The target is a dienelactone hydrolase domain-containing protein from Strongyloidea, possibly just one domain of it: MVIVFQIGCTGYCFGGLTCLDLARFDVGLQAAVSFHGTLTNYPGNNTSIGASVQAHHGDIDPHTTNQNAAEFLDEMRARQADWHFTSYADAQHAFTVPWAANWGIPGAAYNEKADKRAHRAMEGFLAEKLLN

The starting design is a 76-residue minibinder: MKLNRIKLPGGFSFYVRDDIVVLEQPDEPGFRVRSVEASRSRNRLRFKLHFENEPEPREFVLTRGKDGLTVKELPR

This is the structural model for those sequences.
């Protein structure tokens, strides 16, 4: 079946996890982008992923650890995904949300440099995957 | 790339532009997708999302017609 239109997903925090899970369920996305989302897999088989996956991770995010990130990359390799992964130095959880510090949640804070870099990377990624 | 946002109940958003749709999941409330069912044809993509914290699935249909691309959530 030839795909008639191209579809991408972007999401933030739990929205990032949802986009990754749509890719994991192989629903026909061309691209899935996650910003500081949970990276852990669900229990089950690691079926292949047809979508390209781009994850933006805060290096010091205490809610999603660098061990979680290492396991995520192993999962993506096992699923044969076209994966892109960037860890942003000094970025915490919710590093793209300018008002995150107002939440009063430890380990969540805006990082302007990481935010801008991550969104620029997303723009190039989506253009490559959705406009070709 | 310019995208038009279509906002759905429950905080989900779809971005639609001509033949390109970008689905944006809002960052709140936080819930994980438990399972997904999907089907597609030449001009239609339908999928059901079962969220861990919702008893009924949410079903979405993306349709390409002569007036462009539309997205809607089907009633539960």
């Amino acid at each position: 079946m030839v795909i008639v239109f191209q579809i991408g997903c972007t999401g933030y925090c739990f929205g990032g996890l949802t986009c990754l899970d749509l890719a994991r369920f192989d629903v026909g996305l061309q691209a899935a982008v996650s910003f500081h989302g949970t990276l852990t897999n669900y229990p089950g088989n690691n079926t292949s992923i047809g979508a390209s996956v781009q994850a933006h991770h805060g290096d010091i995010d205490p809610h999603t650890t660098n061990q979680n990130a290492a396991e995520f990359l192993d999962e993506m390799r096992a699923r044969q995904a076209d994966w892109h992964f960037t860890s942003y130095a000094d970025a915490q959880h919710a590093f793209t949300v300018p008002w995150a510090a107002n939440w009063g949640i430890p380990g969540a804070a805006y990082n302007e440099k990481a935010d801008k870099r991550a969104h620029r990377a997303m723009e190039g990624f989506l253009a490559e995957k959705l406009l070709n | 790339m310019k995208l038009n946002r279509i906002k759905l109940p429950g905080g989900f958003s779809f971005y639609v532009r001509d033949d390109i749709v970008v689905l944006e999941q809002p960052d709140e409330p936080g819930f994980r997708v438990r399972s997904v069912e999907a089907s597609r044809s030449r001009n239609r993509l339908r999928f059901k999302l079962h969220f861990e914290n919702e008893p009924e699935p949410r079903e979405f249909v993306l349709t390409r017609g002569k007036d462009g691309l539309t997205v809607k959530e089907l009633p539960r």

The site centers on the target's strand from Gln6 to Tyr12, which pairs backbone to backbone with binder residues 19 to 25. Around it lie a target helix carrying Thr18, Asp21 and Leu22, and greasy patches at Phe5, Val27, Leu130 and Leu131. The structures and binding effects described here, however plausible, are computed and have not been measured. Each round makes swaps in the binder's running best and is judged against it.

Round 1 tries Val21→Ala/Ser41→Glu. Val21 hydrogen-bonds through its backbone to the target's Gln6 and Gly8 and rests against Ile7, while Ser41 only grazes the target's N-terminus. The pair is predicted to strengthen binding and becomes the running best. Ala21 keeps the backbone bonds but gives up Ile7, and Glu41 hardly reaches the target. A smaller side chain may let the strands settle together, though neither swap is tested alone.

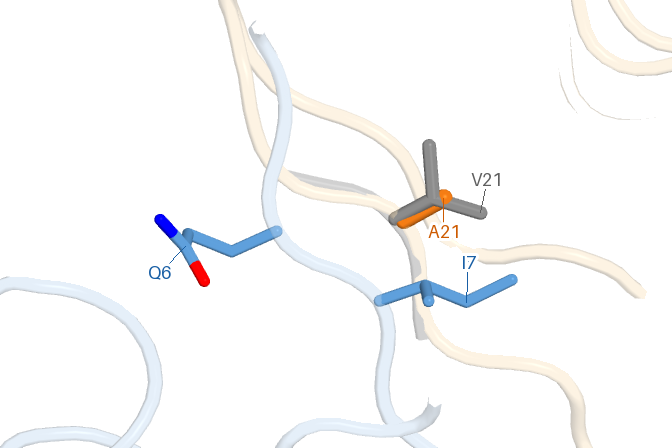
Val21→Ala beside the target's Gln6 and Ile7, with the old side chain gray, the new one orange and target residues blue. In every panel, a dashed line is a polar contact in that particular model; only those that persist from model to model count as bonds in the text.

Round 2 brings Asp27→Ile/Arg32→Val/Val33→Thr/Arg40→Val. Arg32 forms a salt bridge with the target's Asp21, lies against Leu17 and Tyr42, and bonds to the backbone of Thr40 and Asn41. Asp27 touches target Cys13, Val33 brushes the helix, and Arg40 meets Met1, Ile3 and Gly28. The set is predicted to be very harmful, leaving no reliable binding pose. Valine cannot supply Arg32's charge or side-chain hydrogen bonds, which is one possible cause.

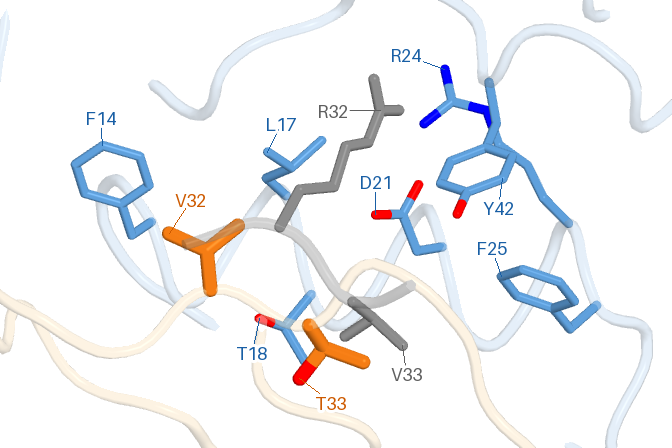
Arg32→Val and Val33→Thr near the target's Leu17, Thr18, Asp21 and Tyr42.

Round 3 combines Ile20→Val/Ala21→Val/Gln25→Phe/Arg32→Gly. Ile20 covers the target's Leu130 and Leu131, Ala21 and Gln25 pair with its strand, Gln25 also meets Gly15 and Thr18, and Arg32 holds the salt bridge. Binding is predicted to weaken. Phe25 adds target Cys9 and Cys19, and Val21 meets Phe5 and Ile7, but Val20 misses Leu131 and Gly32 holds nothing. The new packing apparently cannot cover those losses.

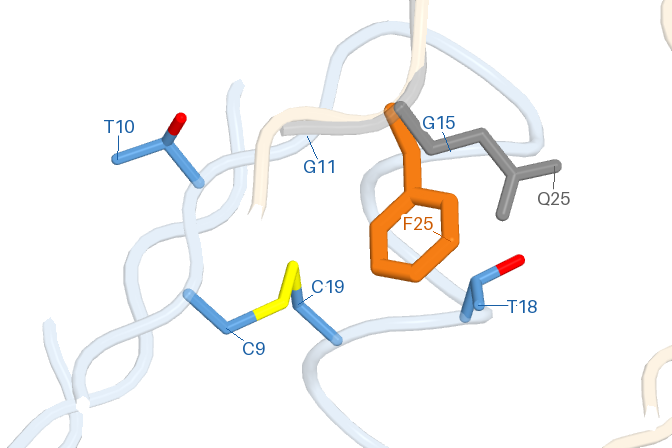
Gln25→Phe among the target's Cys9, Gly15, Thr18 and Cys19.

In round 4 the swaps are Asp19→Thr/Arg40→Glu. Asp19 touches the target's Phe5 and bonds to the Gln6 backbone, while Arg40 lies along Met1, Ile3 and Gly28. This is predicted to be harmful, and the model cannot place the binder with confidence. Reversing the charge at position 40 may matter, but so may altering the end of the paired strand.

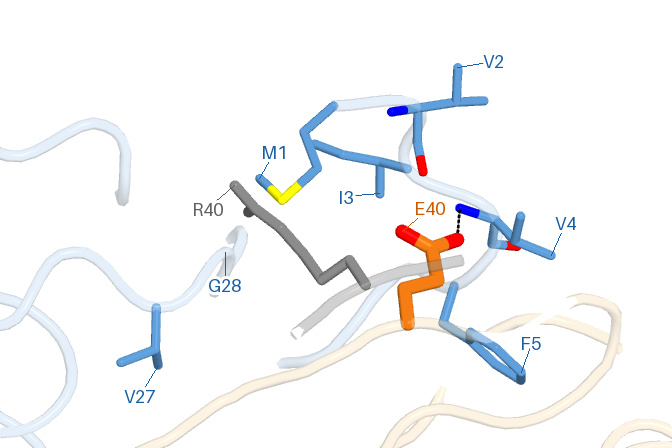
Arg40→Glu near the target's Met1, Ile3 and Gly28.

Round 5 tests Arg34→Lys/Arg42→Met. Arg34 has a backbone hydrogen bond to the target's Tyr42, and Arg42 skims residues 2 to 4. The pair is predicted to be harmless but no help, so the running best stands. Lys34 brushes target Phe25 and Met42 settles on Val4, suggesting that neither arginine side chain is essential.

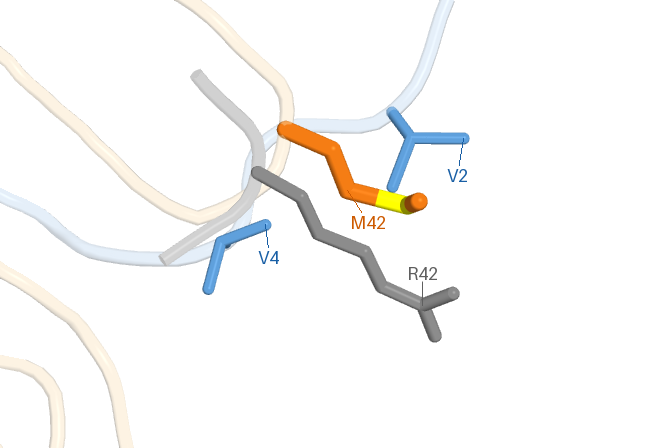
Arg42→Met beside the target's Val2 and Val4.

Round 6 pairs Asp19→Thr/Val33→Lys, changing the residue bonded to target Gln6 and the one lightly touching Thr18, Asp21, Phe25 and Tyr42. The prediction is weaker binding. The pose shifts: Thr19 now bonds to target Gly8, Ala21 trades Gln6 for Thr10, and Lys33 merely grazes Phe14. The strand seems to have slipped by two residues, pulling Ile20 off the target's Leu131.

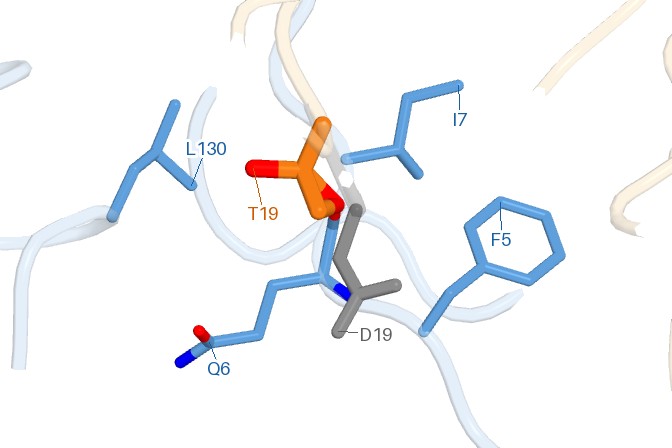
Asp19→Thr with the target's Phe5, Gln6, Ile7 and Leu130, the old binder laid onto the new pose.

Round 7 makes one swap, Leu62→Met, where the leucine sits against the target's Phe5 and Ile7. It is predicted to be harmful. Met62 retains only Ile7, and the binder's Arg40 leaves target Gly28. A flexible, unbranched chain may fit this greasy spot less snugly.

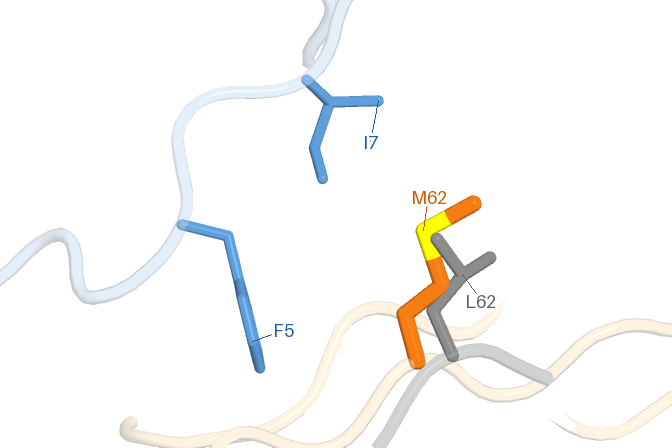
Leu62→Met next to the target's Phe5 and Ile7.

Round 8 is Leu49→Ile, at a strand position just within reach of the target's Leu22. It is predicted to strengthen binding greatly and becomes the running best. Ile49 now sits firmly on Leu22, while the binder's Asp27 gains hydrogen bonds to the target backbone at Tyr12 and Phe14, and Val33 gains one to Asp21. Isoleucine branches close to the backbone and suits strands, so it may both fill the gap and steady the sheet. Leu62 loses target Phe5 here too, so that loss alone hardly explains round 7.

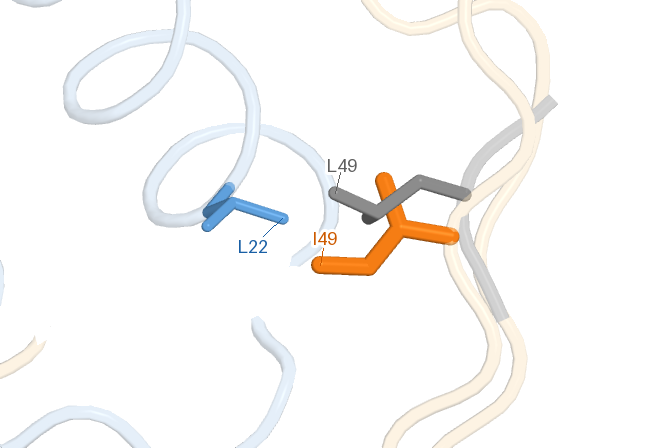
Leu49→Ile facing the target's Leu22.

Round 9 tries Glu24→Thr/Val33→Ala/Arg34→Phe/Phe47→Tyr. Glu24 leans on the target's Tyr12, Val33 nestles against Thr18, Asp21 and Phe25, Arg34 skims Phe25, and Phe47 touches Ile7 and Val27. Predicted binding weakens sharply. Thr24 bonds to target Thr10, Phe34 finds Thr18 and Tyr47 keeps its neighbors, but Ala33 loses its hold and Val22 lifts off the target strand. Alanine may be too small to seat this loop.

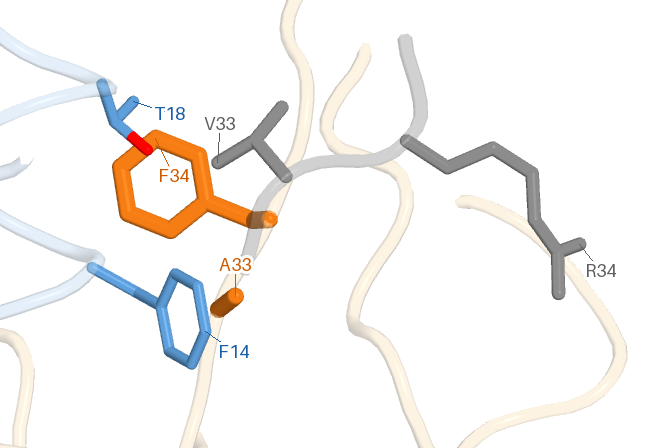
Val33→Ala and Arg34→Phe near the target's Phe14 and Thr18, the old binder laid onto the new pose.

Round 10 makes Ala21→Arg/Val22→Leu/Gln25→Phe/Arg32→Ser. The first three line the target strand, with Val22 against Gly8 and Cys9, and Arg32 bridges to Asp21. The combination is predicted to be very harmful, and no dependable pose emerges. Crowding along the strand and the missing salt bridge are both plausible causes.

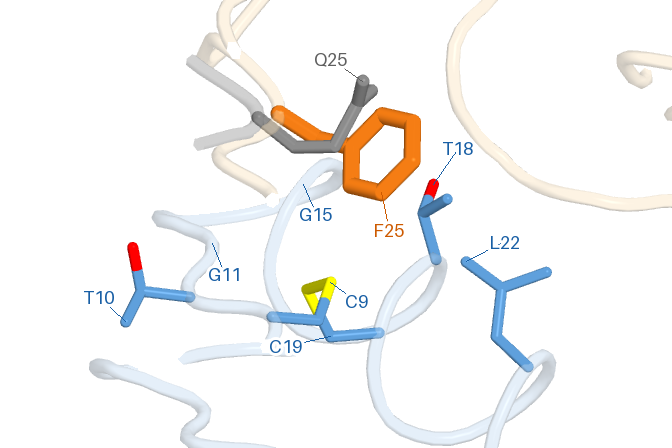
Gln25→Phe with the target's Cys9, Gly15, Thr18, Cys19 and Leu22.

Round 11 tests Arg32→Thr/Asn43→Asp. Arg32 has its network around the target's Asp21, whereas Asn43 only brushes Phe5. The pair is predicted to weaken binding severely, again without a trustworthy pose. Since Asn43 does so little at the interface, losing the arginine is the likelier cause, although the new negative charge could contribute.

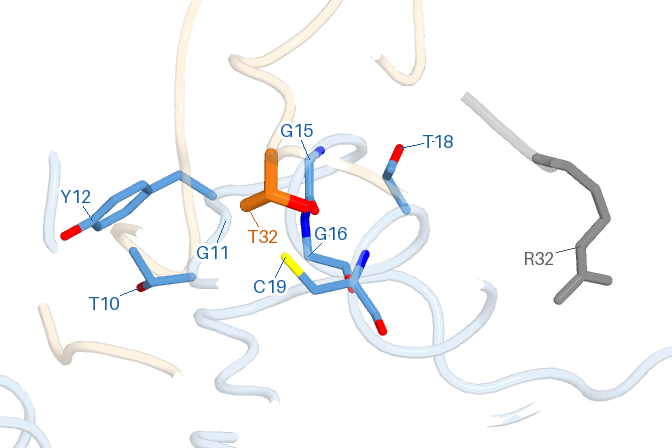
Arg32→Thr with the target's Tyr12, Gly15 and Thr18, the variant laid onto the earlier pose.

Round 12 changes only Ile20→Thr, on the patch formed by the target's Leu130 and Leu131. The swap is predicted to be harmful. Thr20 touches target Gln6 and Leu130 but misses Leu131, as valine did, and Asp27 loses its hydrogen bonds. The patch seems to need a longer nonpolar side chain.

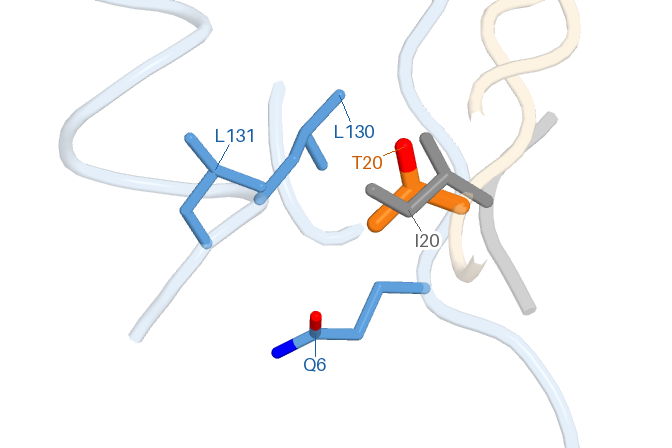
Ile20→Thr beside the target's Gln6, Leu130 and Leu131.

Round 13 introduces Glu24→Arg/Val33→Arg, replacing the residues that rest on the target's Tyr12 and on Thr18, Asp21 and Phe25. Much weaker binding is predicted. Arg24 still reaches Tyr12, but Arg33 only skims the helix, and the binder's Arg32 comes away from target Leu17. With threonine, lysine and alanine also appearing in weaker designs, position 33 looks sensitive to both size and polarity.

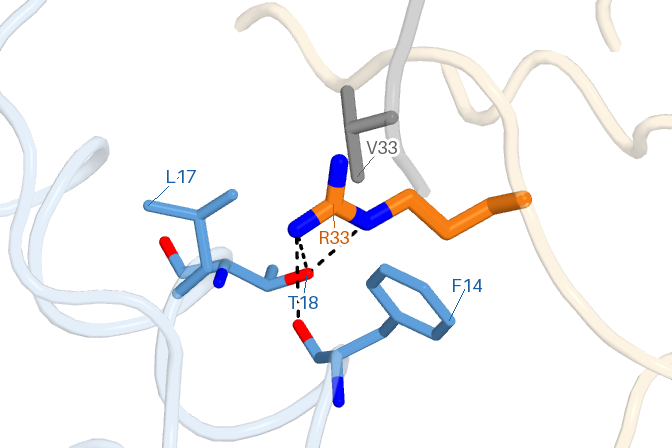
Val33→Arg near the target's Phe14, Leu17 and Thr18, the old binder laid onto the new pose.

Round 14 tries Ile20→Ser/Val22→Ile/Leu23→Trp/Phe51→Gln. Ile20 covers the target's leucine pair, Val22 and Leu23 press on its strand around Cys9, and Phe51 rests on Thr18. These swaps are predicted to be very harmful, and the binder finds no convincing pose. Greasy contacts turn polar while the paired strand grows bulkier, and either could be responsible.

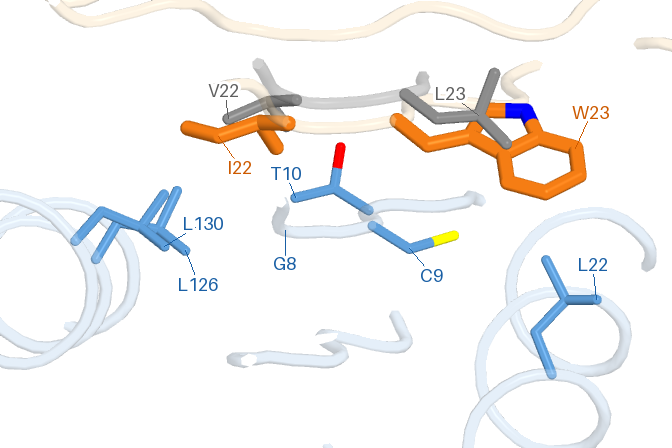
Leu23→Trp and Val22→Ile around the target's Gly8, Cys9, Thr10 and Leu22.

Round 15 combines Arg17→Gln/Leu23→Met/Asn43→Gln/Phe51→Ser. Arg17 and Asn43 graze the target's Leu131 and Phe5 respectively, Leu23 touches Cys9, and Phe51 covers Thr18. The set is predicted to weaken binding. Met23 keeps the strand pairing and adds target Leu22, and Gln43 finds Val4, but Gln17 and Ser51 make no lasting contact. Removing the ring from Thr18 may be the main cost.

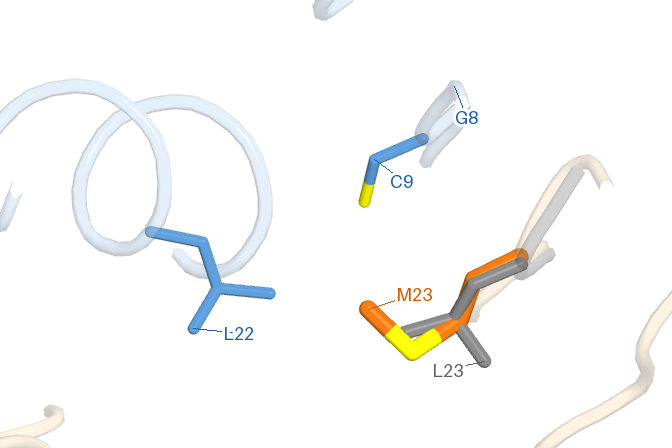
Leu23→Met beside the target's Gly8, Cys9 and Leu22.

Round 16 brings Pro26→Ser/Ser35→Ala/Ala38→Val/Glu73→Ala. Pro26 lightly touches the target's Tyr12 and Gly15, Ser35 brushes Phe25, Ala38 sits on Val27, and Glu73 has no stable partner. The set is predicted to be helpful and becomes the running best. Val38 stays on Val27, and Gln25 gains a hydrogen bond to target Thr18, though Asp27 loses its own. Valine may fill the space better than alanine, but the contacts do not clearly explain the gain.

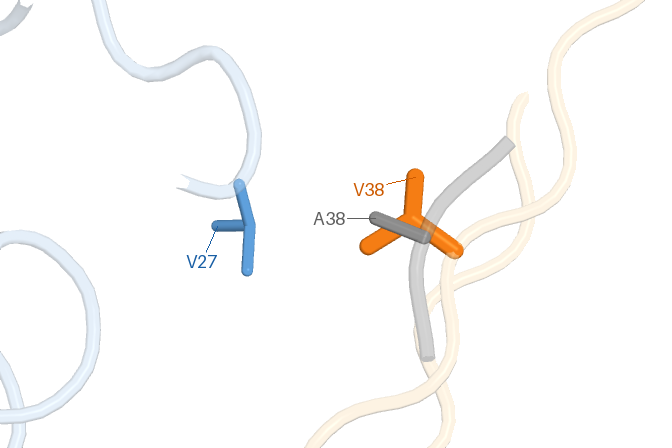
Ala38→Val against the target's Val27.

Round 17 tests Gln25→Lys/Arg64→Lys. Gln25 pairs with the target strand, touches Gly15 and bonds to Thr18, while Arg64 lies on Phe5. The swaps are predicted to leave binding about the same and are not kept. Lys25 preserves the pairing and lies against Thr18 without the hydrogen bond, and Lys64 stays on Phe5. Lysine's long carbon chain seems an adequate substitute at both positions.

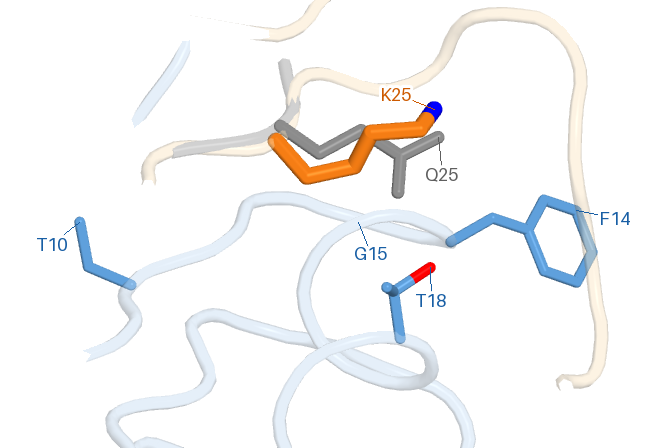
Gln25→Lys among the target's Thr10, Phe14, Gly15 and Thr18.

The best design overall comes from round 16 and carries Val21→Ala/Pro26→Ser/Ser35→Ala/Ala38→Val/Ser41→Glu/Leu49→Ile/Glu73→Ala. It is predicted to bind far more strongly than the starting design, with a confidently modelled interface: MKLNRIKLPGGFSFYVRDDIAVLEQSDEPGFRVRAVEVSRERNRLRFKIHFENEPEPREFVLTRGKDGLTVKALPR

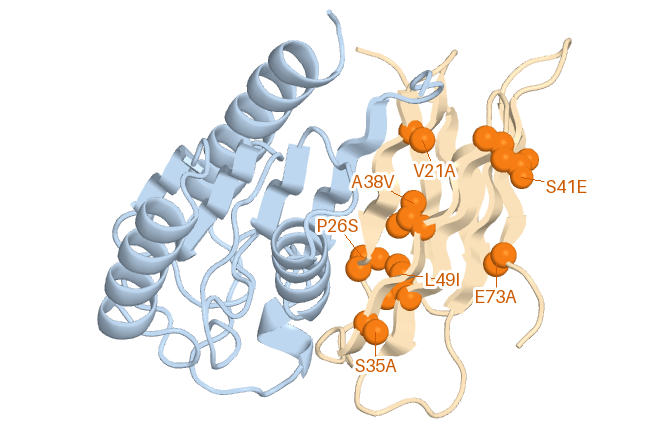
The final complex, with the target pale blue, the binder pale orange and side chains that differ from the start shown as orange spheres.

For this target, the predictions favor a binder strand at positions 19 to 25 that pairs in register with the target's Gln6 to Tyr12, keeping Asp19 and modest side chains at 21 to 23. They favor compact nonpolar residues around it: Ile49 on target Leu22, Ile20 across Leu130 and Leu131, and Leu62 near Ile7, the choices supported by single swaps. Evidence from combined swaps also favors Arg32 for the target's Asp21, Val33 against the helix, Phe51 on Thr18, Val38 on Val27 and keeping Arg40. Positions 25, 34, 42 and 64 appear to tolerate other long side chains. The predictions argue against shortening Arg32, putting small polar residues at 20 or 51, shrinking or charging 33, and crowding the paired strand.